# Shaping a Minibinder for a Lactobacillus Metallopeptidase

Our target is a Lactobacillus protein containing a peptidase M10 metallopeptidase domain, and we may be looking at just one domain of it. The site spans several strands, their neighboring loops and a short stretch of helix.

Here is the target: MILAGKTGKSSKKKSKSKKNRIPTANVLIYLNSHNPDYELVQKALKAWNKTKAFRFRQVKNLKKTNILITSGNYGETTWAGMTQMANVPRGYLYGSIIYLNDYYLNQLSSHIQLAVAEHELVHAIGLNHNDTEPSVMNPAVLDENAYTIQKCDIEAVKRIYHKR

And here is our starting binder, 78 residues long: MDLEELKKLKELIEIAEITDPDGESYRIYMTEEDDRYVIYVVEETEDGITIPPIYLDADDPEEVKELIRFILKVLKAG

Structure prediction before any mutation:
């Protein structure tokens, strides 16, 4: 069995991506659009989407939602962001809730705020912490050491969703 | 904060109760704070409430219903 039906080469290489569709999750930003966290989350979605490793699609309908993200002032919780995931196998997009804690976010630079949002998004799709190298998934975020999306993070997403 | 402390501070209305596959029991309460509705998800543990509340953007009953359905979907895990 050869040939995968790709014997004909054409200038439409993107049409051949039917077999290599970018994995996608629907994200509902459950915040007033005037809340600064609304734009922050949109920036995080765009940052991940640029990697082409995964696509976070913003939706407005709860019925279509895989990931709900919201915020509030939760006080001294010890976390700037938290992800509650359905207990399902890695790579299965059943449902997740992300909480951003304004108590801490309002004390952080925009760079760190973005890193927090980027971090929680991929928690929601199954990535674990990574403290062995520079990584957006580093569990302890200090202002000086906060990382946004790194090559290793992109590869980790691909290992889960682009296998084969 | 535990559930007893929360009840002393707020008038809570229980609107749902579920048990996840691992045997953990969750109760969902709604209350009003500063002219906004808030959803509290309470996991019964010795440490009290472990899941953050969700602040409602509007008081649309259909939105609240769909939000609760989503929360239950995530907590039930199938």
């Amino acid at each position: 069995m050869i040939l995968a039906g790709k014997t004909g080469k054409s200038s439409k290489k993107k049409s051949k991506s039917k077999k290599n569709r970018i994995p996608t999750a629907n994200v509902l930003i459950y915040l007033n659009s005037h809340n600064p966290d609304y734009e922050l989350v949109q920036k995080a979605l765009k940052a991940w989407n640029k990697t082409k490793a995964f696509r976070f699609r913003q939706v407005k309908n709860l019925k279509k939602t895989n990931i709900l993200i919201t915020s509030g002032n939760y006080g001294e919780t010890t976390w700037a962001g938290m992800t509650q995931m359905a207990n399902v196998p890695r790579g299965y997009l059943y449902g997740s809730i992300i909480y951003l804690n304004d108590y801490y976010l309002n004390q952080l630079s925009s760079h760190i705020q973005l890193a927090v949002a980027e971090h929680e998004l991929v928690h929601a799709i199954g990535l674990n912490h990574n403290d062995t190298e520079p990584s957006v998934m580093n569990p302890a975020v200090l202002d000086e050491n906060a990382y946004t999306i790194q090559k290793c993070d992109i590869e980790a997403v691909k290992r889960i969703y682009h296998k084969r | 904060m535990d559930l007893e402390e929360l009840k002393k501070l707020k008038e809570l209305i229980e609107i749902a109760e579920i048990t996840d596959p691992d045997g953990e029991s969750y109760r969902i309460y709604m209350t009003e704070e500063d002219d906004r509705y808030v959803i509290y998800v309470v996991e019964e543990t010795e440490d009290g409430i472990t899941i953050p509340p969700i602040y409602l953007d509007a008081d649309d009953p259909e939105e609240v219903k769909e939000l609760i359905r989503f929360i239950l979907k995530v907590l039930k895990a199938g």

Every structure and binding outcome we discuss is predicted by computer; none is measured at the bench. A script chooses substitutions in the binder, and each variant is built on, and compared with, the best design so far.

## Around target Y30

We begin with I to S at position 51, in a loop, and E to K at position 63, in the second helix. This variant is expected to be a weaker binder. Position 51 only grazes the target either way, but lysine loses the glutamate's hydrogen bond to target Y30. Several contacts farther along the helix also disappear, which may contribute.

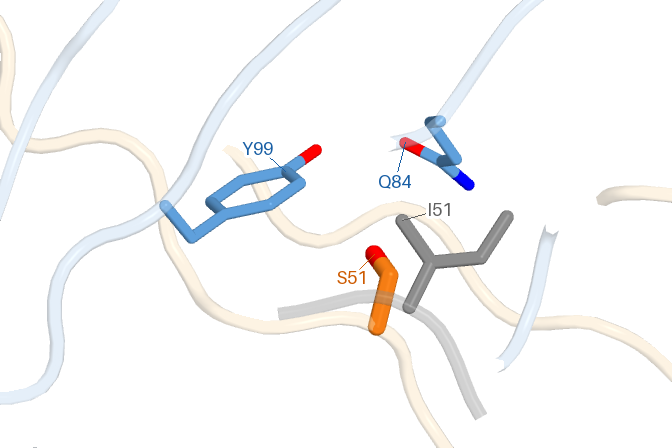
I to S at position 51, with the old side chain gray, the new one orange, and target Q84 and Y99 blue. Dashes in these pictures mark polar contacts in a single prediction; the description keeps to bonds found in a majority of the models.

Next come E to M at position 63 and L to S at position 75, on the same helix. Predicted binding is about the same. Methionine trades the hydrogen bond to target Y30 for packing, while serine makes the opposite trade at target Q84. The exchanges may balance.

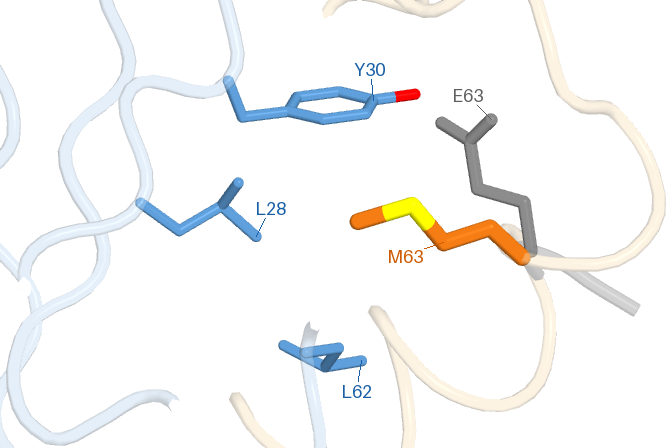
E to M at position 63, near target L28, Y30 and L62.

Now take L to E at position 56, in the fifth strand, with E to H at position 63 and K to M at position 73. We expect a weaker binder. Binder E56 and H63 both hydrogen-bond to target Y30, but methionine lacks lysine's amino group and loses the bond to the backbone of target Y94. That loss, or the cost of partly burying glutamate, could be responsible.

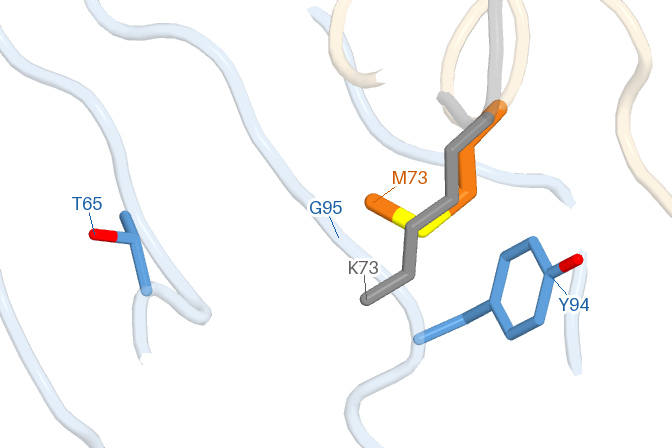
K to M at position 73, with target T65, Y94 and G95.

With T to E at position 50, in the fourth strand, and L to V at position 56, the design is expected to be a stronger binder. Both carry forward, although the contacts don't explain the gain. Position 50 makes no lasting contact before or after, and the shorter valine only brushes target Y30, where leucine rested against it.

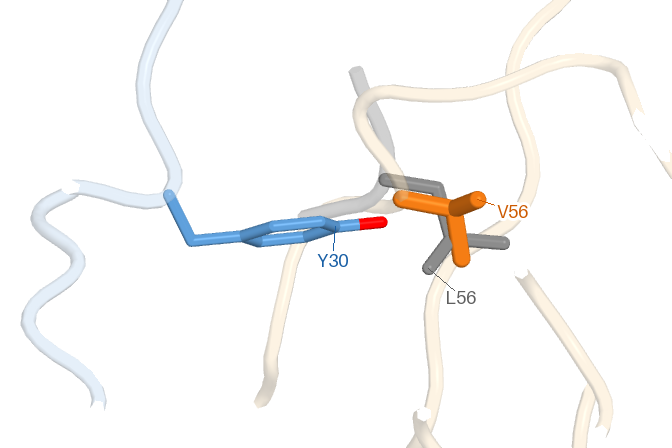
L to V at position 56, beside target Y30.

## The binder's fifth strand, adjoining loop and second helix

Suppose we combine I to Q at position 51, Y to E at position 55 and I to L at position 71. The prediction is a much weaker binder. Beforehand, binder Y55 lies against target G72, and both isoleucines touch the target lightly. Afterward, the binder cannot be placed reliably, so we have no new contacts to interpret.

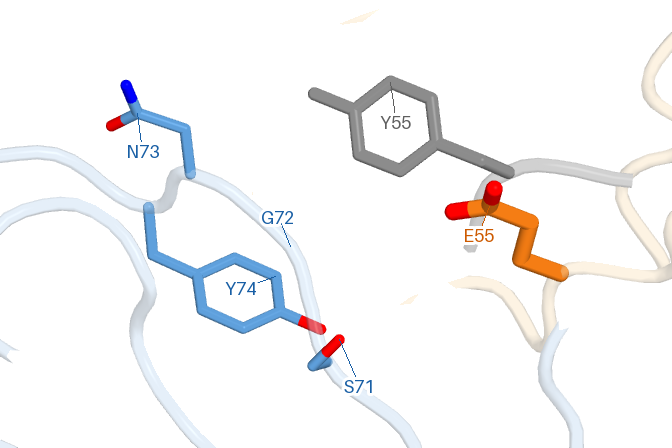
Y to E at position 55, with target S71, G72, N73 and Y74.

Now consider S to N at position 25, L to M at position 67 and A to N at position 77. This variant is expected to bind more strongly and becomes the best design so far. On the helix, flexible methionine keeps leucine's contacts with target Y30 and L62 and also reaches L68, plausibly filling this hydrophobic patch better. Binder N77 retains target Y94 but gives up A86 and a backbone hydrogen bond with N87, while position 25, in the second strand, makes no stable contact. We cannot credit any one substitution.

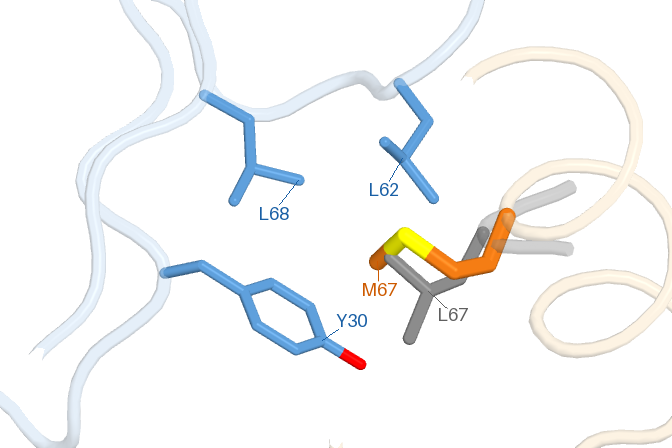
L to M at position 67, among target Y30, L62 and L68.

In the loop, I to A at position 51 and P to I at position 52 give a weaker predicted binder. The new isoleucine keeps proline's partners, target Y74, W79 and Y99. Little alanine, however, loses its own hold on Y99, perhaps outweighing contacts gained elsewhere.

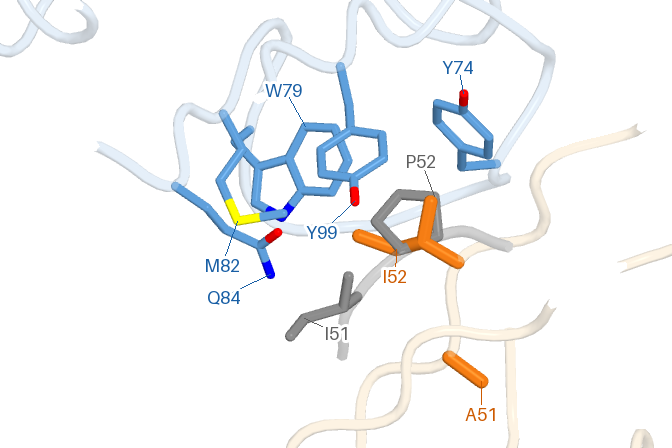
P to I at position 52 and I to A at position 51, with target Y74, W79 and Y99.

## Where the helix meets target Y94 and I97

What about F to H at position 70 with N to H at position 77? We expect a far weaker binder. Position 77 still leans on target Y94. Binder H70 keeps most of phenylalanine's neighbors and adds a hydrogen bond to the backbone of target S96, but a polar ring probably suits target L62, L68 and I97 less well.

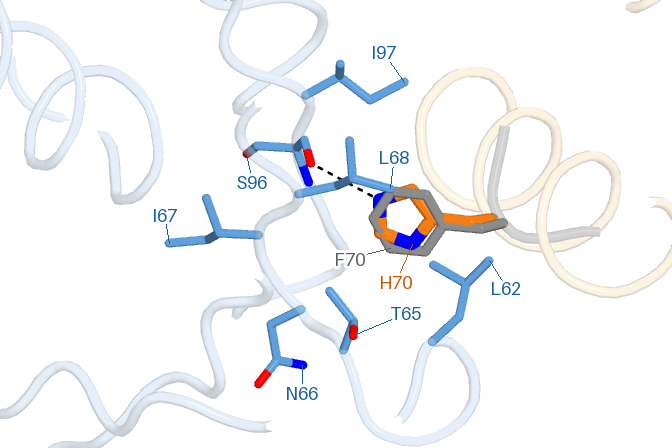
F to H at position 70, with target L62, L68, S96 and I97.

Pair V to L at position 56 with V to R at position 74, and predicted binding falls sharply. Leucine restores packing against target Y30. Arginine keeps target G95 and I97 but exchanges M85 and S96 for A86. Its long, charged side chain may fit poorly where compact valine sat.

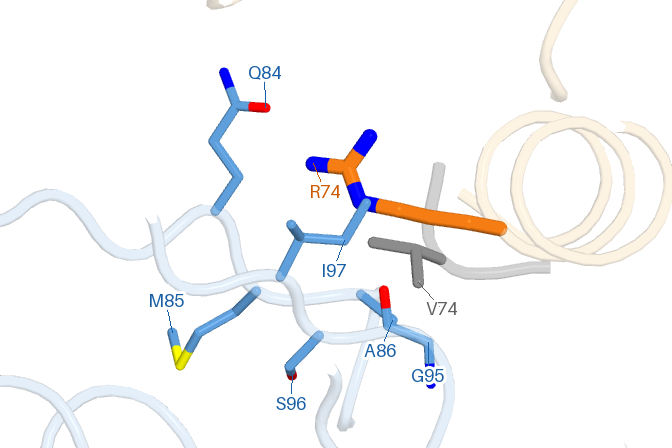
V to R at position 74, with target M85, A86, G95, S96 and I97.

The variant with Y to T at position 26, in the second strand, and K to Y at position 73 is expected to be a weaker binder. Binder Y73 settles against target Y94, which lysine only skimmed, while position 26 swaps a glancing contact with target Q84 for one with K9. Binder I51 also leaves target Y99, but the cause remains unclear.

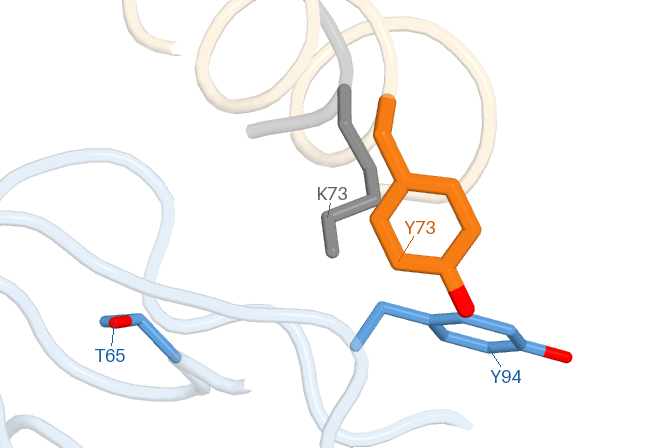
K to Y at position 73, beside target T65 and Y94.

## Across the site, from target L62 to Y99

Here we have I to A at position 54, E to A at position 66 and G to A at position 78, the binder's terminus. A much weaker binder is expected, with no dependable bound arrangement. Previously, the helix's E66 rested against target L62 and K63, and the strand's I54 grazed target Y30, I97 and Y99. Trimming both may remove support for the interface or the fold.

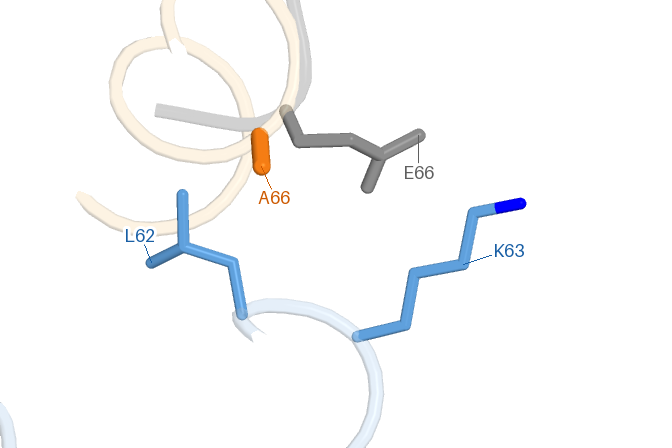
E to A at position 66, overlaid on the earlier design's pose, with target L62 and K63.

For E to D at position 50 and P to F at position 52, the prediction is weaker binding. Shorter aspartate loses light contacts with target W79 and M82. Phenylalanine keeps target W79 and Y99 and exchanges Y74 for M82; the loop may miss proline's rigidity.

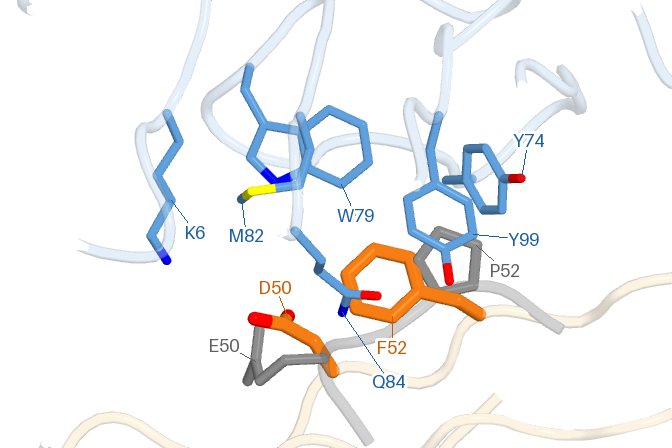
P to F at position 52 and E to D at position 50, with target Y74, W79, M82 and Y99.

Along the fifth strand, Y to Q at position 55 and V to I at position 56 are expected to make a far weaker binder. Position 55 loses a backbone hydrogen bond to target Y30, which position 56 merely brushes either way. These small shifts don't readily explain so large a drop.

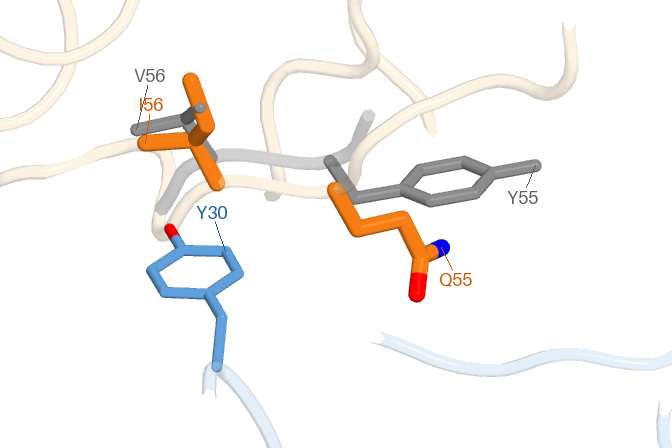
Y to Q at position 55 and V to I at position 56, beside target Y30.

Take I to L at position 51, V to I at position 56 and N to M at position 77. Expected binding is much weaker. Binder M77 adds packing on target A86 and a backbone hydrogen bond with N87, and binder I56 still just skims target Y30. But binder L51 loses target Y99, and the helix sheds contacts with target L62 and N66, so the gains at its tip may come at a price.

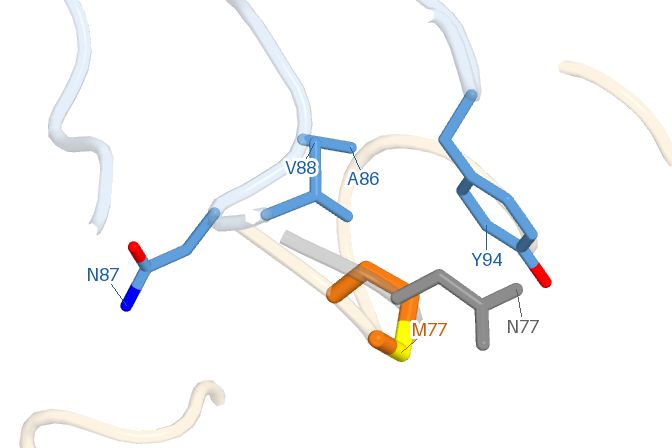
N to M at position 77, with target A86, N87, V88 and Y94.

Now try P to H at position 53 and Y to K at position 55. We expect a stronger binder, and both carry forward. Where proline had no persistent contact, histidine lies against target Y74 and makes a backbone hydrogen bond to it. Binder K55 loses the bond to target Y30, so that bond appears dispensable. Meanwhile, binder V41 and E43 gain hydrogen bonds to target Q84, and binder E50 gains one to target W79, suggesting that the sheet settles differently.

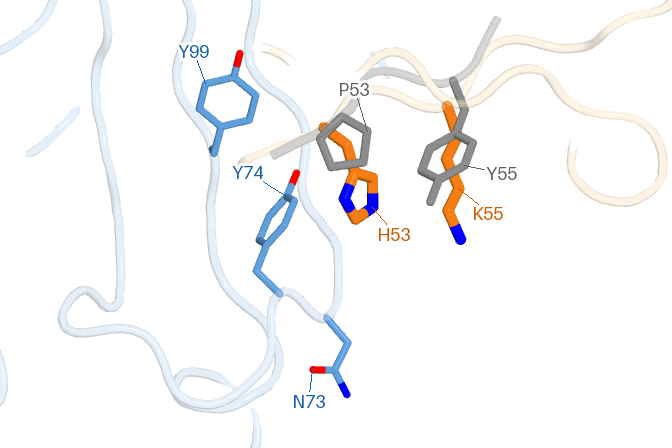
P to H at position 53 and Y to K at position 55, with target N73, Y74 and Y99.

With P to V at position 52 and F to Y at position 70, the variant is expected to be a far weaker binder. No trustworthy complex emerges. Proline had rested on target M82 and Y99, and phenylalanine among target L62, L68 and I97. A looser loop or a buried hydroxyl could each be costly.

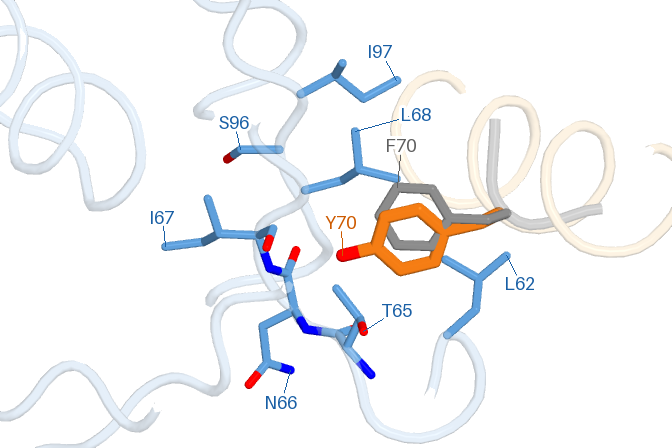
F to Y at position 70, overlaid on the earlier design's pose, with target L62, L68 and I97.

## The whole interface

The best design overall carries N25, E50, H53, K55, V56, M67 and N77, and is expected to be a far stronger binder than the starting design.

Here is its sequence: MDLEELKKLKELIEIAEITDPDGENYRIYMTEEDDRYVIYVVEETEDGIEIPHIKVDADDPEEVKEMIRFILKVLKNG

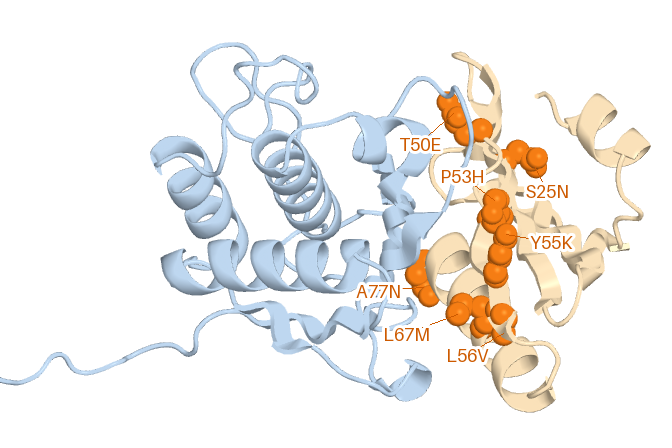
The final complex, with the target pale blue, the binder pale orange and side chains that differ from the start as orange spheres.

So what does this target want? The predictions favor a hydrophobic helix face: binder M67 against target Y30, L62 and L68, binder F70 against target L62, L68 and I97, and the binder's branched I71 and V74 at target I97. Alongside, binder I54 and V56 cover target Y30, and rigid binder P52 meets target M82 and Y99. Polar groups complete the interface, with binder glutamates E43, E50 and E63 hydrogen-bonding to target Q84, W79 and Y30, respectively, and binder H53 engaging target Y74.

The predictions disfavor variants with more polar rings at binder position 70, arginine at 74, alanines at 54 and 66, or replacements for I51 or P52. Because substitutions always come in groups here, each preference is an inference. Still, the pattern favors keeping snug hydrophobic packing and adding hydrogen bonds around it.